# Mutating an antibody against a cupin domain protein

The target is an (S)-ureidoglycine aminohydrolase cupin domain-containing protein from Paracoccus seriniphilus.

Target sequence (residues written without a prefix): MSLLKKIDLSEAGDPVPSKCAPEKLIAGDPDFLTWAFDDTGDGHIRTGIWEATPGENHSIKGEMFEFCHLLDGVIEVTEEGHDPRIFRKGDSFIMKPGYRGIWKTIETVRKIYVIVG

Starting antibody Fv (H: for heavy, L: for light, each numbered sequentially): VH: EVQLQESGPSLVKPSQTLSLTCSVTGDSITSNLWSWIRKFPGNKLEYMGYIFPAGSAVYHPSLKSRISITRDTSKNQHYLQLSSVTTEDTATYYCANYNLIYWGEGTLVTVSA VL: DIVLTQSPATLSVTPGDSVSLSCRASQSVASLLHWYQQKSHESPRLLIKYVSQSLSGIPSRFSGSGSGTDFTLSINSVETEDFGMYFCQQDVKFPYTFGGGTKLEIK

Structure prediction before any mutation:
Amino acid sequence: MSLLKKIDLSEAGDPVPSKCAPEKLIAGDPDFLTWAFDDTGDGHIRTGIWEATPGENHSIKGEMFEFCHLLDGVIEVTEEGHDPRIFRKGDSFIMKPGYRGIWKTIETVRKIYVIVG
Amino acid sequence: EVQLQESGPSLVKPSQTLSLTCSVTGDSITSNLWSWIRKFPGNKLEYMGYIFPAGSAVYHPSLKSRISITRDTSKNQHYLQLSSVTTEDTATYYCANYNLIYWGEGTLVTVSA
Amino acid sequence: DIVLTQSPATLSVTPGDSVSLSCRASQSVASLLHWYQQKSHESPRLLIKYVSQSLSGIPSRFSGSGSGTDFTLSINSVETEDFGMYFCQQDVKFPYTFGGGTKLEIK
């Protein structure tokens, strides 16, 4: 009944593999892995680790807020109407509700995420 | 099968605006991102910029002050405008998709007095 | 900006020769290095994506290798239709850039 959870892959179960939805794929054939560590408020706040191999896909947040902290890898992220930005290991960023852009995984990326919404 | 074709004037005077049209067939332009590339005399290629389906664009920093890439979804076309041209803008201009798999035939634009 | 330097600028060869074309990047492009062929009066054509992945329909005599900053396009037993320009291109970091090209011509 602990309310404190450590985010630790060495103690995590198997990840759930997935592929980029065909309508979101821009380039490559990336593989996605998700370790879902926590779900609070019946899906309201979701916390986990996500991994993607090189590839390029649309990233659309709709009503969701997402915090990302990169554990490893290199990405180029381009919000519609804005210049591209590079993020790498140790960087943190957010994508607010209404965000639309391109997520390009240059080197296999792994991130801690928190999604609200 | 996706096909692209450039059209526009082949001769433009210095200080004028270069305007080109890319006509896309075989796919909707809202299903992809589209780009413009130019090849200078001497075989130097430059990725000029690209446009999102919703109509916003990303431009090469050196061109940002004088380039515009736009689209018309009803005509399934996207457009290049490059203002204040000089003879250094003489090049073959190609339209393409964002990741450069589909290319138009290219059109030579000469900037000359 | 990432500068791609191709060498040699020109390769003069006889059909049947095997050749290697070099592309060197000013900083790491990871595996996001692609090769294009452009024949006289044609548009560029993607040959190899992601260093070594041939597109469907590309003859097996074309192959790519390398990593990081140093890349090679190899043509095993050049054929007459292979003469033309070859460009490397990176899409790691915008603005995306091309090498200066290597011209493959008949000796």
């Amino acid at each position: 009944m602990s309310l404190l959870k450590k985010i630790d892959l060495s103690e995590a179960g198997d990840p759930v593999p997935s592929k980029c939805a065909p309508e979101k794929l821009i380039a490559g054939d990336p593989d996605f892995l998700t370790w879902a560590f926590d779900d609070t408020g019946d899906g309201h706040i979701r916390t986990g680790i996500w991994e993607a191999t090189p590839g390029e896909n649309h990233s659309i947040k709709g009503e969701m807020f997402e915090f990302c902290h990169l554990l490893d890898g290199v990405i180029e992220v381009t919000e519609e109407g804005h210049d591209p930005r590079i993020f790498r290991k140790g960087d943190s960023f957010i994508m607010k509700p209404g965000y639309r852009g391109i997520w390009k995984t240059i080197e296999t990326v792994r991130k801690i995420y928190v999604i609200v919404g | 099968e996706v096909q692209l074709q450039e059209s526009g004037p082949s001769l433009v005077k210095p200080s004028q605006t270069l305007s080109l049209t890319c006509s896309v067939t075989g796919d909707s332009i809202t299903s992809n991102l589209w780009s413009w590339i130019r090849k200078f005399p001497g075989n130097k290629l430059e990725y000029m910029g690209y446009i999102f389906p919703a109509g916003s664009a990303v431009y090469h920093p050196s061109l940002k002050s004088r380039i515009s890439i736009t689209r018309d979804t009803s005509k399934n076309q996207h457009y290049l405008q490059l203002s204040s041209v000089t003879t250094e803008d003489t090049a073959t201009y190609y339209c393409a998709n964002y990741n450069l798999i589909y290319w138009g035939e290219g059109t030579l634009v000469t900037v000359s007095a | 900006d990432i500068v791609l330097t191709q060498s040699p600028a020109t390769l003069s060869v006889t059909p049947g020769d095997s050749v290697s074309l070099s592309c060197r990047a000013s900083q790491s492009v990871a595996s996001l290095l692609h090769w294009y062929q452009q024949k006289s009066h044609e548009s560029p054509r993607l040959l190899i994506k992601y260093v070594s992945q041939s597109l469907s329909g590309i003859p097996s005599r074309f192959s790519g290798s390398g990593s990081g900053t140093d890349f090679t396009l190899s043509i095993n037993s050049v054929e007459t239709e292979d003469f033309g320009m070859y460009f490397c291109q990176q899409d790691v970091k915008f603005p995306y850039t091309f090498g200066g090209g290597t011209k493959l011509e008949i000796k």

Every structure here, and every gain, loss or tie in affinity, is computed rather than measured.

1. H:Y98V replaces a CDR-H3 tyrosine that rests against the target's I26 and E56 and hydrogen-bonds to E56. Predicted affinity decreases sharply, so the starting design remains the running best. The variant has no reliable pose, probably because valine lacks both the reach and the hydroxyl of tyrosine.

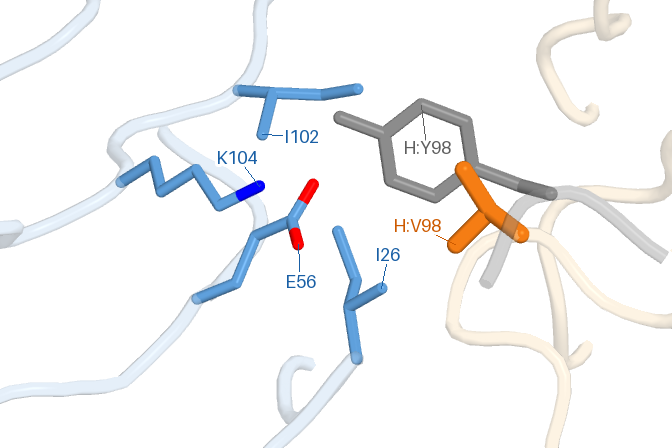
H:Y98V near I26, E56, I102 and K104, with the old side chain gray, the new one orange and target residues blue. In every panel, a dashed line is a polar contact in that particular model; only those that persist from model to model count as bonds in the text.

2. L:V92K puts lysine in place of a CDR-L3 valine that leans on I106. The result is a large decrease in predicted affinity. No trustworthy complex emerges, and a long, charged side chain may fit poorly beside this hydrophobic residue.

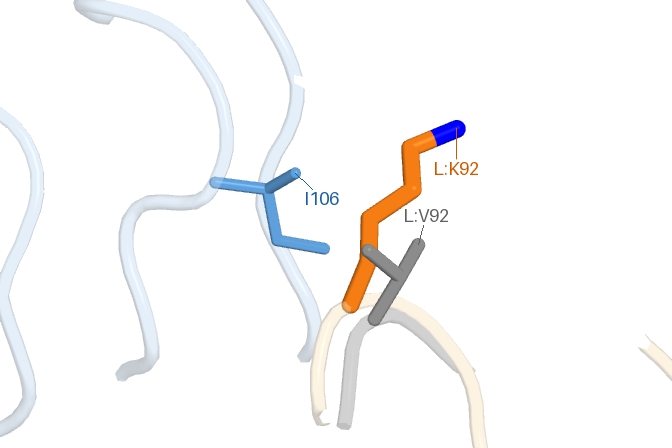
L:V92K beside the target's I106.

3. L:L32V shortens a CDR-L1 leucine lying against K104 and I106. Predicted affinity decreases steeply, and the antibody's placement becomes uncertain. Valine is also hydrophobic, so the likely problem is reach.

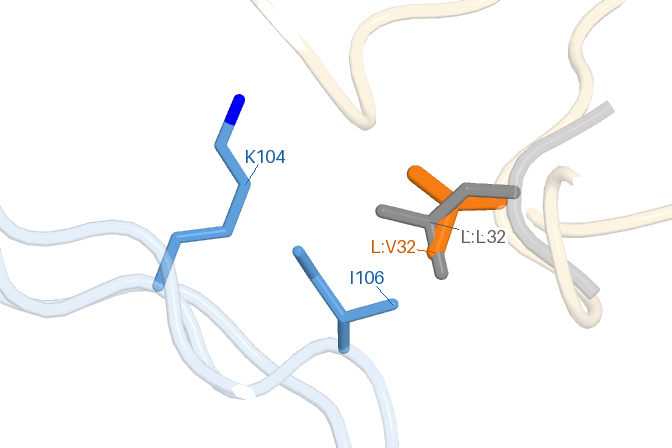
L:L32V with K104 and I106.

4. L:F94Y adds a hydroxyl to a CDR-L3 residue that contacts P84 and makes a backbone hydrogen bond to E76. Predicted affinity is essentially unchanged, and the mutation is not kept. Both contacts persist, although H:L33 loses touch with I102. The hydroxyl seems to add little.

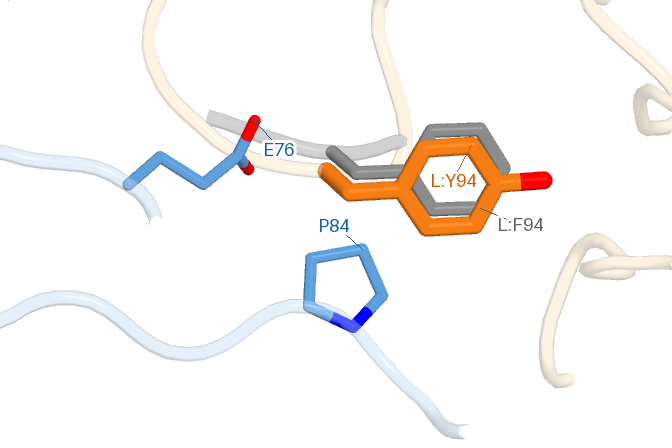
L:F94Y with E76 and P84.

5. H:N99Q lengthens a CDR-H3 asparagine that hydrogen-bonds to the backbone of I26, in a target loop. Predicted affinity increases, making this the running best. Glutamine keeps the bond and also packs against I26, so its extra methylene probably supplies useful nonpolar contact.

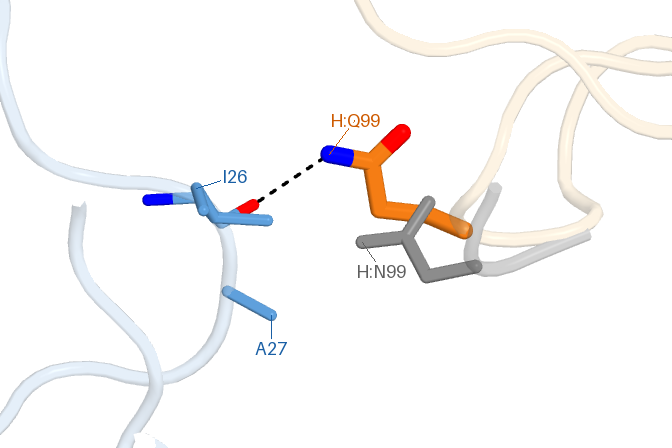
H:N99Q beside I26 and A27.

6. This design combines H:Y50S and H:Y98F. The first tyrosine, in CDR-H2, only grazes T78, P84 and I102, while the second contacts I26 and hydrogen-bonds to E56. Predicted affinity decreases greatly, and no dependable pose is found. Phenylalanine cannot make the E56 bond and serine may leave a cavity, but their effects cannot be separated.

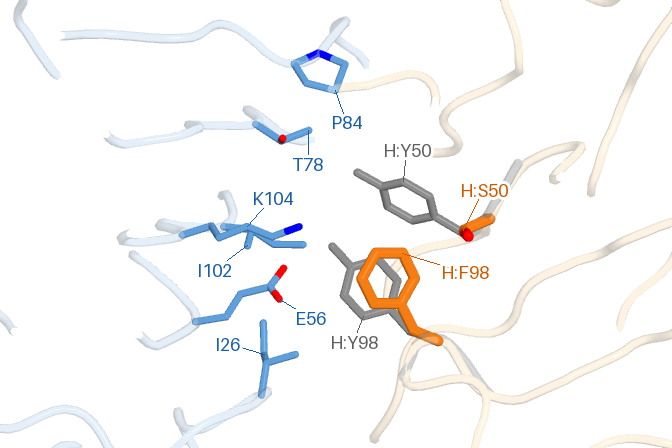
H:Y50S and H:Y98F laid onto the earlier pose, with I26, E56, T78, P84 and I102.

7. L:Y96F removes the hydroxyl from a CDR-L3 tyrosine that hydrogen-bonds to E76 and K104. A sharp decrease in predicted affinity follows, with no clear binding mode. Since the ring remains, the hydroxyl linking these oppositely charged residues looks important.

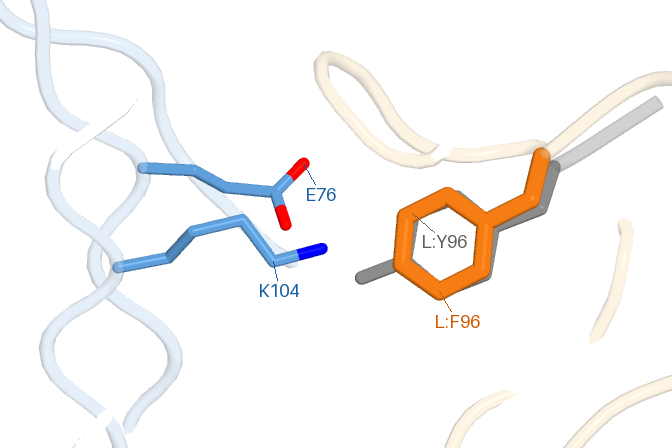
L:Y96F with E76 and K104.

8. L:Y50R comes with L:D91L. The CDR-L2 tyrosine lies against G28 and hydrogen-bonds to its backbone, and the CDR-L3 aspartate makes a backbone hydrogen bond to K104. Predicted affinity decreases by a wide margin, leaving the pose unresolved. Arginine may cover glycine less well than a flat ring does, or leucine may be ill suited to polar surroundings.

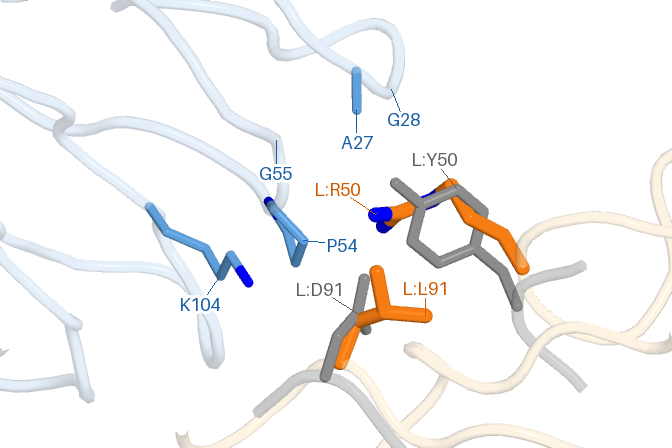
L:Y50R and L:D91L among A27, G28, P54, G55 and K104.

9. H:A54S changes a CDR-H2 alanine that just brushes E80, while L:F94W enlarges the residue contacting P84 and E76. Predicted affinity increases, and both mutations join H:N99Q in the running best. The new serine hydrogen-bonds to E80, tryptophan retains the old contacts, and H:S56 trades its bond to the G81 backbone for packing against E80. The added bond is a plausible cause, but the larger ring could also contribute.

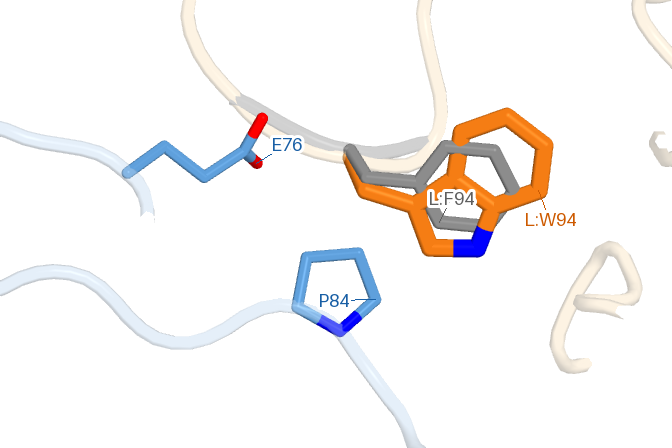
L:F94W with E76 and P84.

10. H:V58T swaps a methyl for a hydroxyl in a CDR-H2 valine that sits against P84. Predicted affinity decreases strongly. Threonine still touches P84, but H:F52 loses contact with T78. Polarity may be unwelcome beside the proline, though the contacts hardly explain so large an effect.

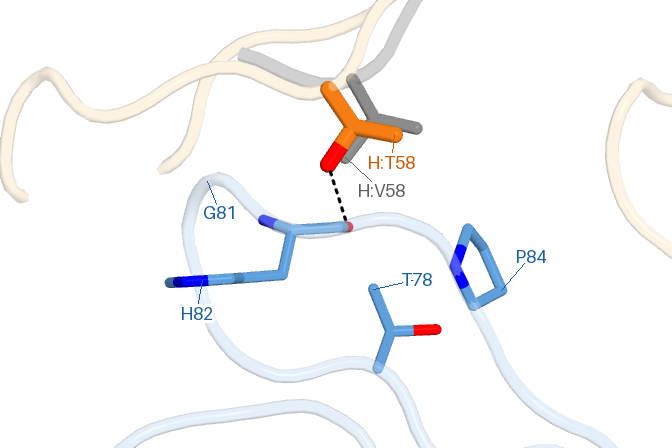
H:V58T near T78, G81, H82 and P84.

11. H:Q99S trims the glutamine that packs against I26 and bonds to its backbone. This brings a large decrease in predicted affinity. Serine only skims I26 and A27. With glutamine ahead of asparagine and serine far behind glutamine, reaching this loop appears to matter.

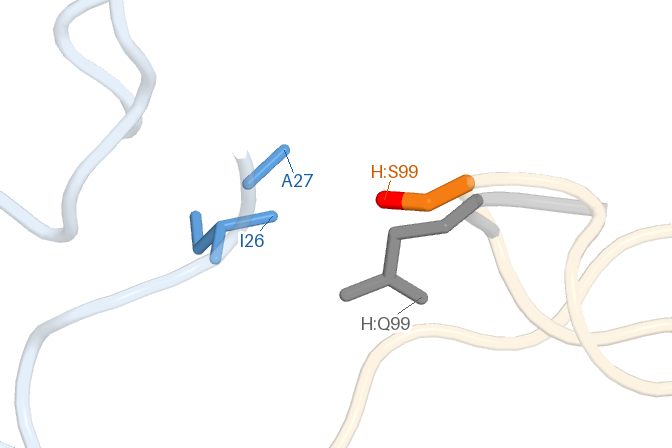
H:Q99S beside I26 and A27.

12. H:S56K alters a CDR-H2 serine touching E80, and L:Y96D replaces the tyrosine bonded to E76 and K104. Predicted affinity decreases steeply, and the complex cannot be placed with confidence. A short, negative side chain near E76 is suspect, especially given design 7, but the lysine may share the blame.

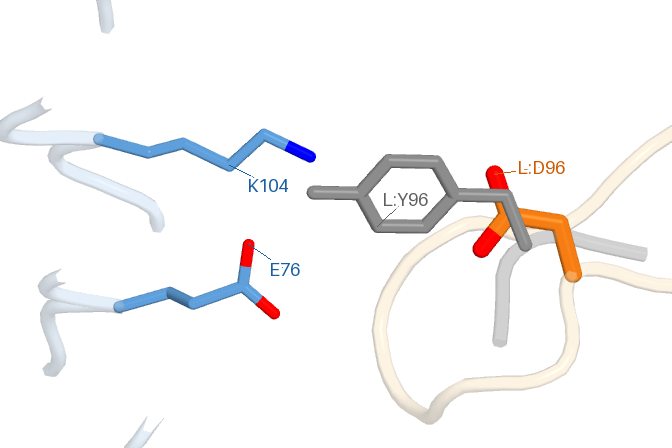
L:Y96D with E76 and K104.

13. H:Y98K substitutes lysine for the tyrosine that contacts I26 and bonds to E56. Predicted affinity decreases sharply. Lysine forms a salt bridge with E56, but gives up the I26 contact and sits near the positive K104. Lost packing and repulsion probably outweigh the new attraction.

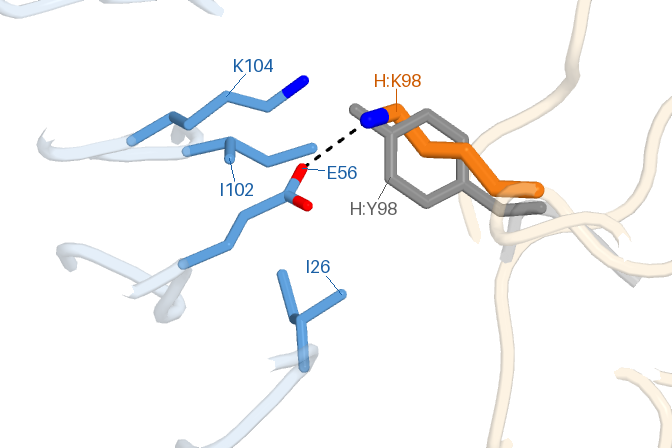
H:Y98K near I26, E56, I102 and K104.

14. L:V92A shrinks the valine resting on I106. Predicted affinity increases, and this design becomes the running best. Alanine makes only glancing contact with E76, I86 and I106, but L:A30 now meets I106 and L:K93 meets I86. The smaller side chain seems to let its neighbors settle closer, which also fits the result for lysine.

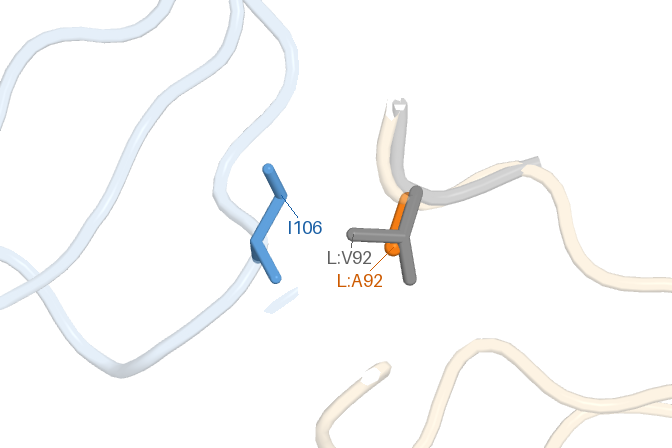
L:V92A beside I106.

15. H:Y50E puts glutamate in place of a tyrosine that lightly touches T78 and P84. Predicted affinity decreases greatly, so the running best stands. The antibody takes a different pose, with the glutamate just reaching P17. The ring may support the shape of the binding site, or the acidic target surface may repel the new charge.

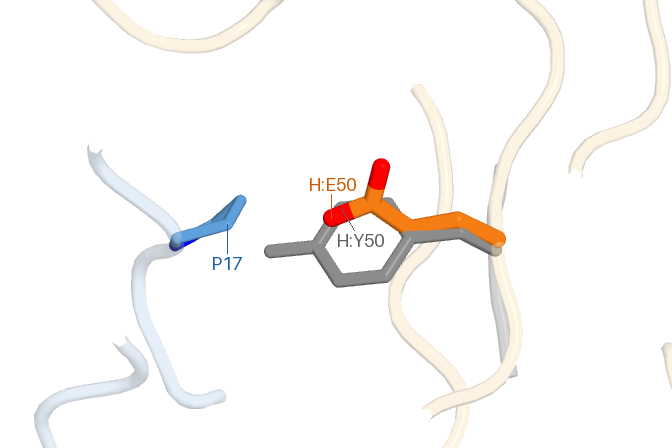
H:Y50E near P17, with the previous binder laid onto the new pose.

The best overall is design 14, which carries H:A54S, H:N99Q, L:V92A and L:F94W. Its interface is confidently modelled, and its predicted affinity is far above that of the start.

Final sequence: VH: EVQLQESGPSLVKPSQTLSLTCSVTGDSITSNLWSWIRKFPGNKLEYMGYIFPSGSAVYHPSLKSRISITRDTSKNQHYLQLSSVTTEDTATYYCANYQLIYWGEGTLVTVSA VL: DIVLTQSPATLSVTPGDSVSLSCRASQSVASLLHWYQQKSHESPRLLIKYVSQSLSGIPSRFSGSGSGTDFTLSINSVETEDFGMYFCQQDAKWPYTFGGGTKLEIK

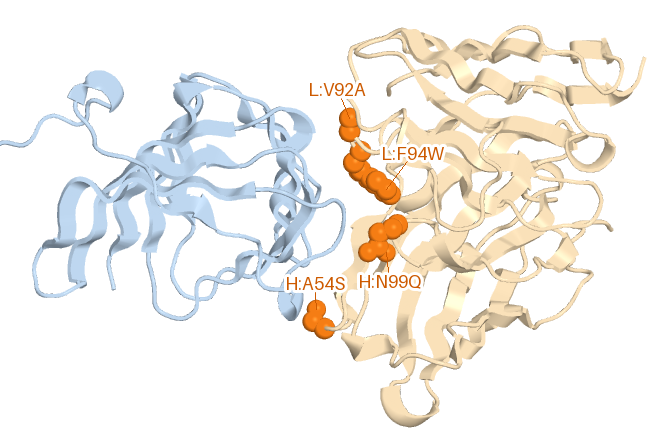
The final complex, with the target pale blue, the binder pale orange and mutated side chains as orange spheres.

The predictions favor tyrosines that both pack and hydrogen-bond: H:Y98 at I26 and E56, and L:Y96 at E76 and K104. They also favor glutamine at H:99 to reach I26, leucine at L:32 against K104 and I106, and a small residue at L:92. Around P84, they support a nonpolar H:V58 and an aromatic ring at L:94.

Serine at H:54 bonds to E80, though its benefit is seen only together with L:W94. The modelled interface also uses H:F52 against T78, E80 and I102, L:Y50 against G28, and a salt bridge from H:K64 to D83, none of them tested alone.

To preserve predicted affinity, avoid shortening H:Y98, H:Q99 or L:L32, removing the L:Y96 hydroxyl, or making H:58 polar. Keep H:Y50 despite its faint contacts. Be wary of new charged side chains too: every design that introduces one has much lower predicted affinity, even when it gains a salt bridge.